Editing a minibinder against a Clostridium Knr4/Smi1-like protein

The target is a Knr4/Smi1-like domain-containing protein from Clostridium.

Target sequence: MVIKKMISLRNKLINSKMNVYNEENEIIEVEFSFNNGVTNGEIEKVEKQLKKVFPNSFKNFLKYSNGCKLFNYEELDGFKVLEVNEIIKANNYLKNTLEEDWDEDLLVFCKYIGEDNYISFKYNHNTNDYNVVDCFTEELPEYWNKIAKDFDEFMSKLIDSEGRKYWLLDSI

Starting binder sequence: MLNFEEFAEFMLELRKELRDLLQEILKIGKEYGGDARPLAYEIRDEAKAEFKKMKDAHRKEMRKLR

The predicted pose of the binder on its target:
């Protein structure tokens, strides 16, 4: 589902770029970059090292593209879905930043381009599945917003909003 | 001292202002036929380091109040 939507988006690109409206309704040119997919074995190696099972939808995406940059404005704004080789370092970095406030249910999978903030899965023990949370480190983890029920919803909403931070757009 | 909500709003506004400044720097560079990315990236990286210091300090102060 997300992979079909991503293929449709990629077919609209000209030289890996497209024009979008930002949060200020200004037209900006953004760039997208993708990688070759990884194997199940490469994913399992990282899962074993983190001692965490990745959501199936995210694993399917990694097999399609080993991370990507989405809506990248000149390395100053946008989103980077992490490559498998980056996931361990990103998780350790956020863990070290939060110290005793680190939540073991977190799994960092995406980085804000141009900022020192992240988007993560958070395991929900009631549903035995991962939600998506905005790791807004200006706040404690207990106040972080749930921004999607799962990876597919997050990616779909991000694409539909043309890379805008849709979880912030209702503040007036 | 700002609570978390006030601090978060303050930091979001600072980042918005920084993003707008950096976009304008790149625009001006292109208008004059130059490449302003090295300057923009230096400013971005310095601001990120300062924002991290501010976040870390604020988090530590809020912990004292818990």
């Amino acid at each position: 589902m997300v992979i079909k939507k991503m293929i449709s988006l990629r077919n609209k690109l000209i030289n890996s770029k497209m024009n979008v409206y930002n949060e200020e309704n200004e037209i900006i040119e953004v760039e997208f970059s993708f990688n070759n997919g990884v194997t199940n074995g490469e994913i399992e190696k990282v899962e074993k090292q983190l001692k965490k099972v990745f959501p199936n939808s995210f694993k399917n995406f990694l097999k399609y593209s080993n991370g990507c940059k989405l809506f990248n404005y000149e390395e100053l704004d946008g989103f980077k879905v992490l490559e498998v080789n980056e996931i361990i370092k990103a998780n350790n970095y956020l863990k070290n930043t939060l110290e005793e406030d680190w939540d073991e249910d977190l799994l960092v999978f995406c980085k804000y381009i141009g900022e020192d903030n992240y988007i993560s899965f958070k395991y929900n023990h009631n549903t035995n599945d991962y939600n998506v949370v905005d790791c807004f480190t200006e706040e404690l983890p207990e106040y972080w917003n749930k921004i999607a029920k799962d990876f597919d919803e997050f990616m779909s909403k991000l694409i539909d909003s043309e890379g805008r931070k849709y979880w912030l757009l209702d503040s007036i | 001292m700002l609570n978390f909500e006030e601090f978060a709003e303050f930091m979001l506004e600072l980042r918005k202002e920084l993003r707008d400044l950096l976009q304008e720097i790149l625009k001006i560079g292109k208008e004059y036929g130059g490449d302003a990315r090295p300057l923009a990236y230096e400013i971005r990286d310095e601001a990120k380091a300062e924002f991290k210091k501010m976040k870390d300090a604020h988090r530590k102060e809020m912990r004292k109040l818990r």

All structures and binding effects here are computed predictions, not experimental measurements.

The first mutant carries H58N and R59Q. Binder H58 has no steady partner, while R59 hydrogen-bonds to the backbone of target T137. For binding to the target, the pair is predicted to be harmful. N58 remains unengaged, and Q59 only grazes target T97. The lost hydrogen bond may contribute, as may salt bridges lost elsewhere. The starting design remains the running best.

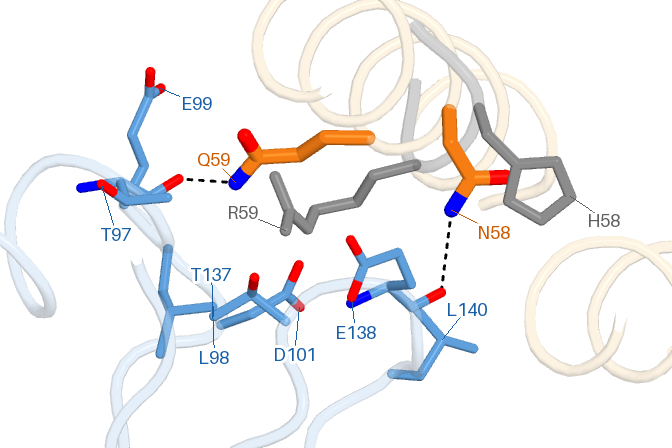
R59Q and H58N near target T97 and T137, with old side chains gray, new ones orange and target residues blue. The close-ups each come from a single predicted structure, whose polar contacts are dashed; a bond that most other predictions lack is treated as absent in the text.

The next mutant combines M11F, L12V and Y41E. Binder M11 rests against target E138 and L12 against target F136, while Y41 hydrogen-bonds to the target's E74 backbone and covers E75 and L76. Once these edits are made, the predicted interaction is severely undermined. No reliable bound arrangement emerges, so contacts cannot explain the result, though a glutamate beside two target acids plausibly causes repulsion.

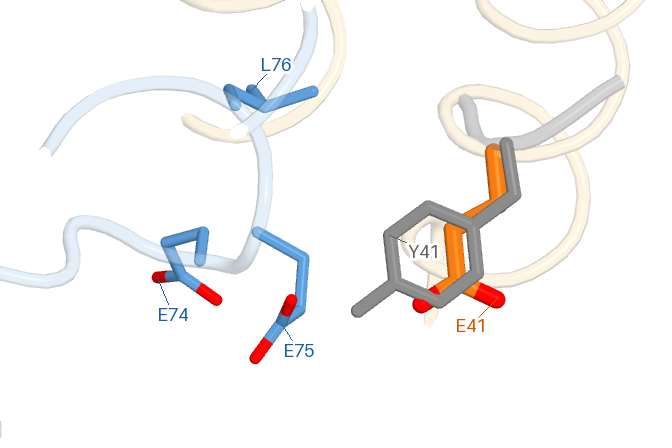
Y41E beside target E74, E75 and L76.

K48N, R63K and R66K alter three basic residues. K48 lies against target G114 and E115, R63 engages the target's L98 backbone and acidic E99 to D101 loop, and R66 pairs with target D101. Swapped into the running best, these changes impair modelled binding. N48 hydrogen-bonds to the target's G114 backbone, and K63 keeps target E99 and E100. Neither lysine holds target D101, which may account for the loss.

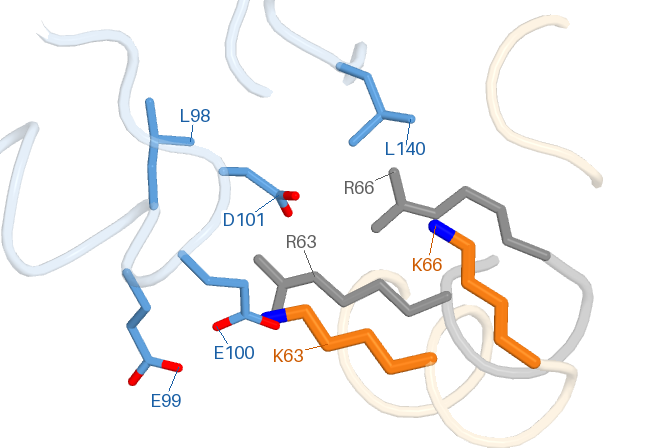
R63K and R66K beside target E99, E100 and D101.

R59Q returns alongside F7R and R37S. Binder F7 leans on target E138, R37 brushes target E74, and R59 bonds to the target's T137 backbone. The computed verdict on this mutant is strongly detrimental. Yet R7 still meets target E138, and this time Q59 keeps the backbone bond. Binder K55 and R63 lose some polar links, but the contacts do not readily explain so large a drop.

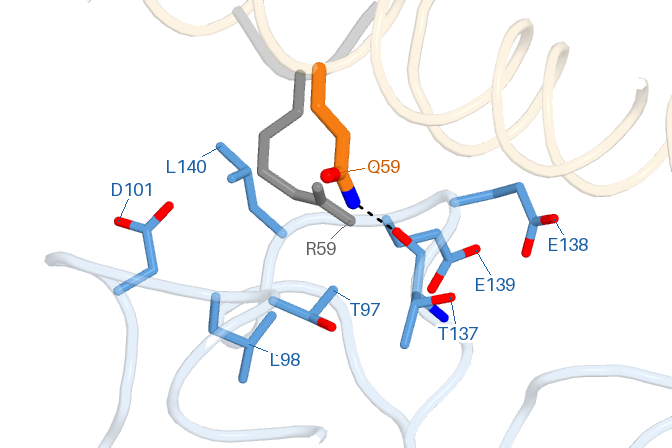
R59Q near target T137 and E138.

Another mutant joins K30Y, Y41N and R59N. Binder K30 forms a salt bridge with target E74, Y41 covers the same loop, and R59 reaches target T137. Together, the edits greatly compromise predicted affinity. The binder cannot be placed with confidence. Both mutants that replace Y41 share this result, which suggests, without isolating it, that the tyrosine anchors the binder.

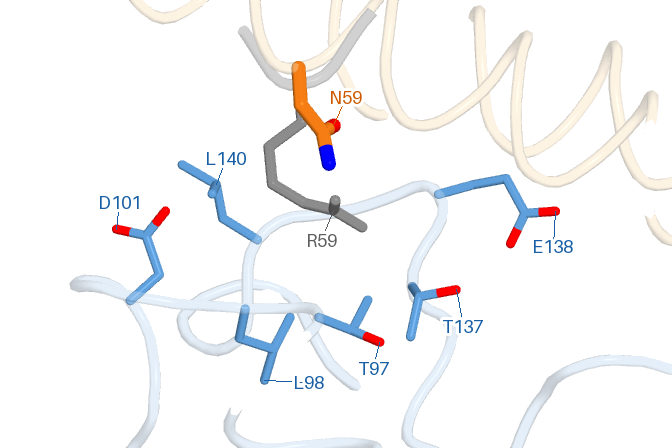
R59N laid onto the earlier design's pose, near target T97 and T137.

K30R, K52L and D56N follow. Binder K30 pairs with target E74, K52 skims target Y93, T97 and D116, and D56 skims target T97. Looking at these edits, the predicted binding verdict is unfavorable. L52 and N56 make only glancing contacts, and R30 forms no salt bridge despite its charge. That missing pair is a possible cause.

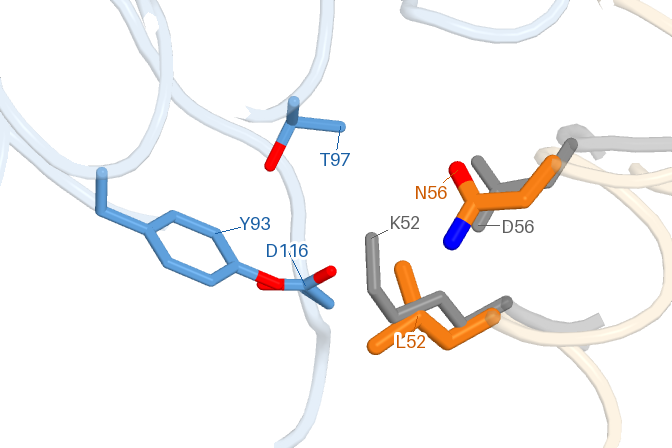
K52L and D56N near target Y93, T97 and D116.

Q23Y and K55R change one position on each helix. Q23 sits against target Y73, while K55 bonds to target D116 and T137 and touches E138. For binding to the target, the pair is predicted to be beneficial. Y23 spreads across target I28, Y73 and D77, hydrogen-bonding to the last. R55 keeps target T137 and E138 and adds T97, but loses D116. Binder R19 also gains salt bridges to target E23 and D77. The larger ring probably fills its site better, although the edits are not tested separately. Both enter the running best.

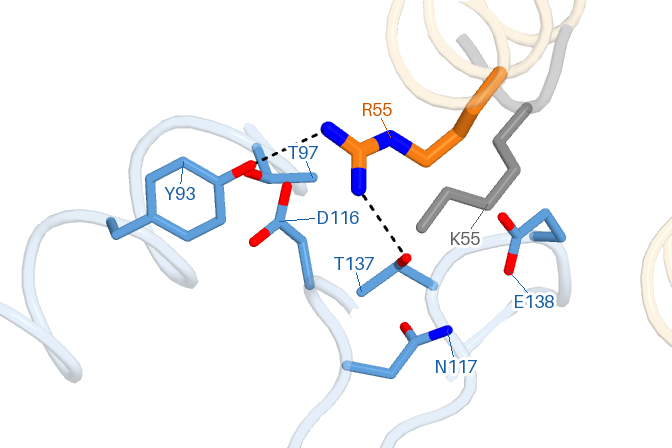
K55R among target T97, D116, T137 and E138.

On this background come K16R, L26P and R59K. K16 pairs with target E24, L26 nestles against target Y73, E74 and L76, and R59 now engages target T97, L98 and D101. Once the edits are made, the modelled interaction is badly undermined. The binder shifts, and none of the new residues holds a steady contact. Proline, which lacks the backbone hydrogen a helix needs, is a likely culprit.

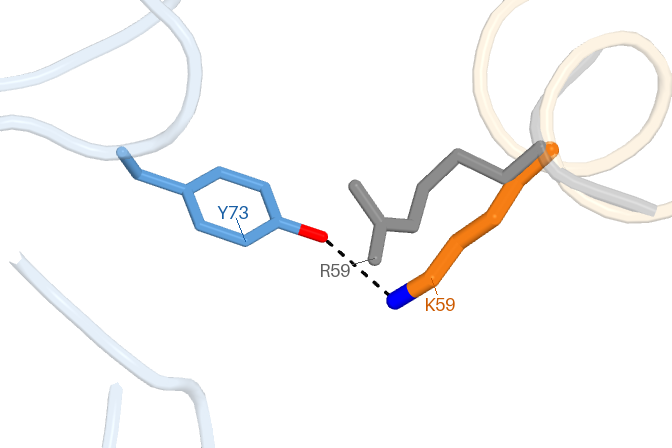
R59K with target Y73, the old binder laid onto the new pose.

The next edits are E5R, L12R and R63N. E5 grazes target E139, L12 rests on target F136, and R63 pairs with target E99 and E100. Swapped into the running best, the changes boost predicted binding. R5 forms a salt bridge with target E139 and lies against Y143. R12 keeps target F136 while pairing with D134, and N63 hydrogen-bonds to target E99 and E100. Arginine seems to suit these sites because its stem can cover an aromatic ring while its tip reaches an acid. All three edits are carried forward.

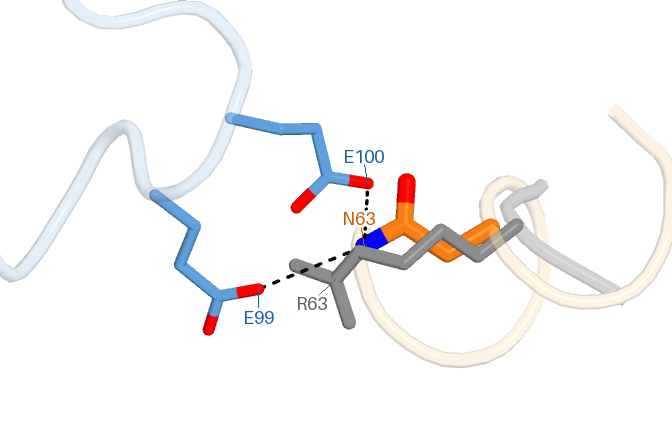
R63N beside target E99 and E100.

M11K and A40L replace a methionine lying against target E138 and an alanine just reaching target L76. The computed verdict is strongly detrimental. K11 adds a salt bridge to target E138, but L40 finds no steady partner, and binder Y23 and L26 lose packing against target D77 and L76, respectively. Disturbed packing may outweigh the new charge pair.

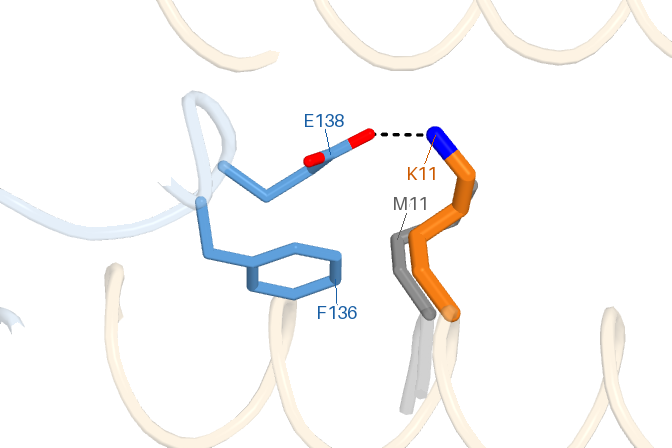
M11K beside target F136 and E138.

E9T and R12H change an unengaged glutamate and the arginine spanning target D134 and F136. The edits largely spare predicted affinity, and the running best stands. T9 remains free, while H12 retains target F136 without the salt bridge. That bridge therefore appears dispensable, a caution against crediting it for the earlier gain.

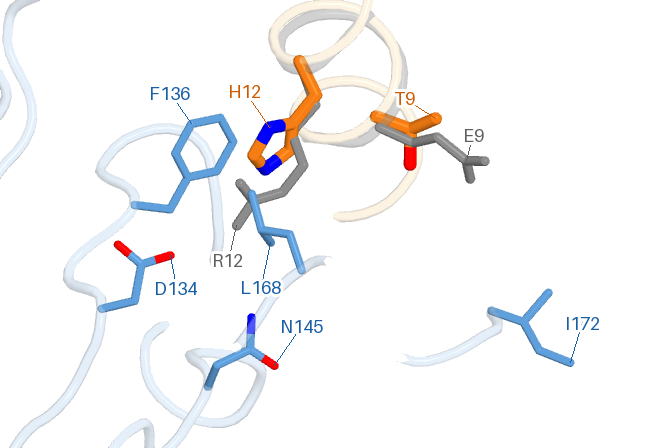
R12H and E9T near target D134 and F136.

D20N, L26V and R37F come together. Binder D20 sits near the like charge of target E24, L26 contacts target Y73, E74 and L76, and R37 brushes target E74. Looking at this mutant, the predicted binding verdict is about neutral, and it is not kept. N20 removes a like-charge pairing, though another appears elsewhere. V26 gives up target E74 as F37 settles against it, so small gains and losses may cancel.

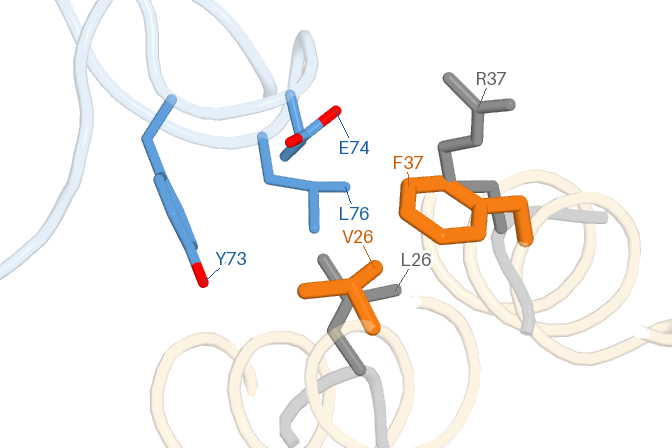
L26V and R37F beside target Y73, E74 and L76.

The next mutant has A40I, R55L and R66E. A40 skims target L76, R55 makes polar links to target Y93, D116 and T137, and R66 pairs with target E100 and D101. For binding to the target, the set is expected to be harmful. I40 gains packing with target L76, but L55 keeps only packing with target T137 and E138, and E66 disengages. Removing positive charges and hydrogen-bond donors opposite an acidic surface is the likely cost.

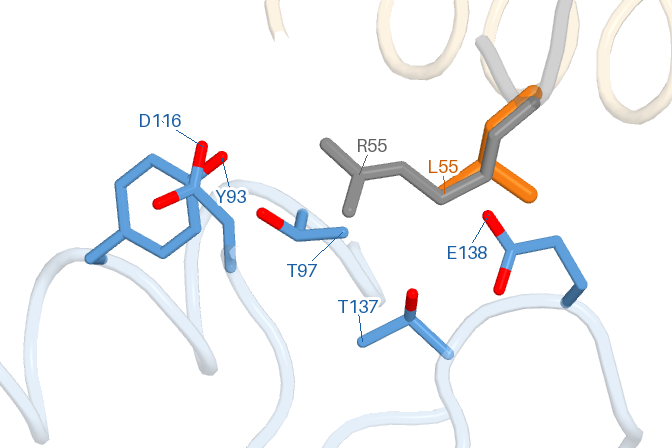
R55L among target Y93, D116, T137 and E138.

F4Y and R15K are conservative edits. F4 touches target L140, and R15 bridges target E115 and E138. Once they are made, the predicted interaction is roughly preserved, and the running best is unchanged. Y4 contacts target E139 as well as L140, while K15 pairs with target E138 alone. Keeping the ring and the charge apparently suffices.

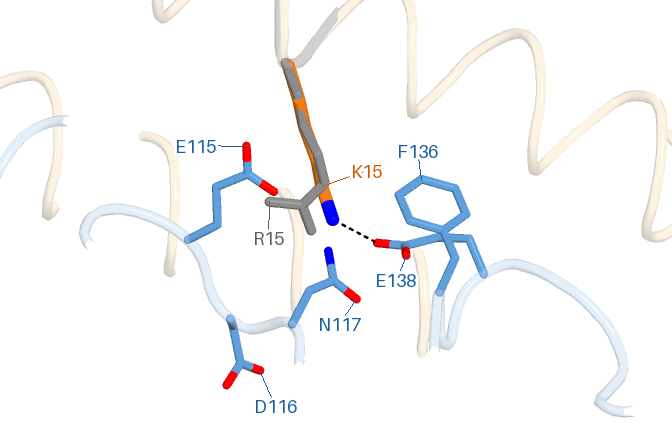
R15K near target E115 and E138.

In E9I and R44N, the glutamate has no steady partner, while the arginine hydrogen-bonds to the target's E75 backbone and lies along L76 and G114. Swapped into the running best, the changes scarcely alter modelled binding and are not retained. I9 stays unengaged. N44 keeps target L76 and bonds to the target's G114 backbone, perhaps trading one hydrogen bond for its equal.

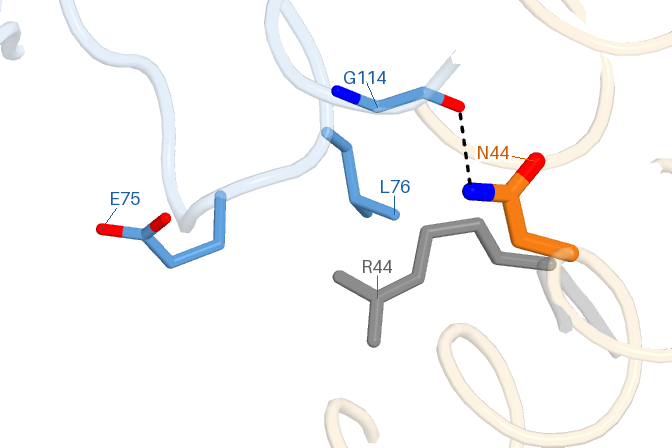
R44N beside target E75, L76 and G114.

F4Y, R15N and R44E revisit the binder residues facing target L140, target E115 and E138, and target E75 and L76, respectively. The computed verdict is strongly detrimental. Y4 sits as it did before, but N15 makes no salt bridges and E44 keeps only target L76. Since F4Y was tolerated earlier, the likelier causes are the lost charge at binder position 15 and the new acid beside an acidic loop.

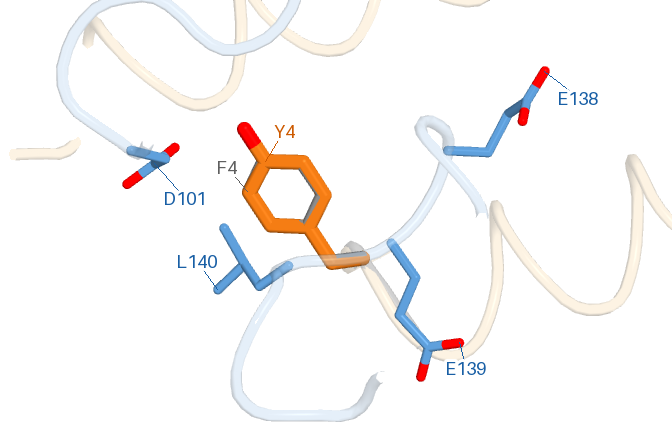
F4Y near target E139 and L140.

R37Y and R66F replace two arginines, one grazing target E74 and the other pairing with target E100 and D101. The edits compromise predicted affinity. Y37 gains a hydrogen bond and packing with target E74, but F66 has no steady contact, and binder N63 loses target E99. As with lysine and glutamate at binder position 66, a looser hold on this acidic loop may be responsible.

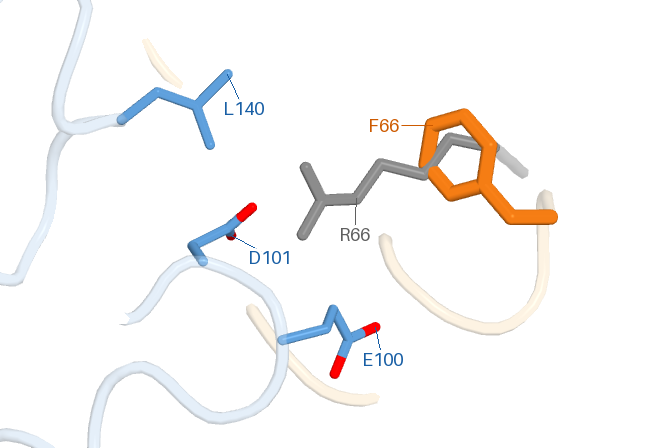
R66F near target E100 and D101.

The overall best design carries E5R, L12R, Q23Y, K55R and R63N. It is predicted to bind far better than the start, with a confidently modelled interface.

Final binder sequence: MLNFREFAEFMRELRKELRDLLYEILKIGKEYGGDARPLAYEIRDEAKAEFKKMRDAHRKEMNKLR

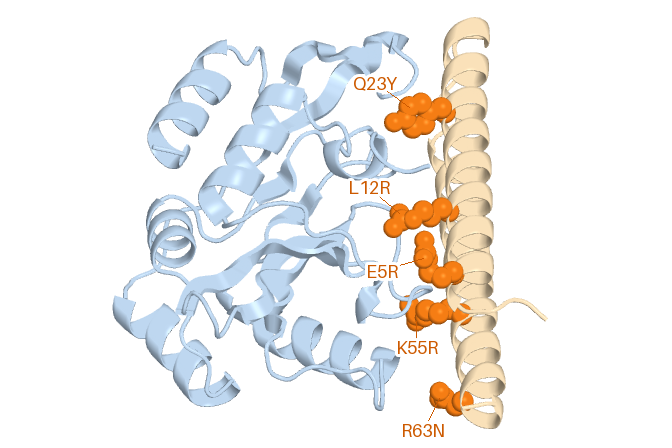
The final complex, with the target pale blue, the binder pale orange and side chains that differ from the start as orange spheres.

The predictions favor a binder that meets this target's acidic loops with positive charge, although every edit was judged in company. They favor a basic residue at binder position 15 for target E138, R19 for target E23, E24 and D77, and R55 for target D116 and T137. Binder R59 and R66 hold the loop around target D101, where position 63 can be a neutral hydrogen-bond donor. Arginine also suits binder positions 5 and 12, where a target acid adjoins an aromatic ring, though histidine appears adequate at 12.

Around target Y73 to D77, the predictions favor packing, with tyrosines at binder positions 23 and 41 and aliphatic residues at 22 and 26. They also favor keeping binder F7, M11 and an aromatic residue at 4 along target E138 to L140. They argue against acids at binder positions 41, 44 and 66, proline within the first helix, and shorter replacements for R59 or R66.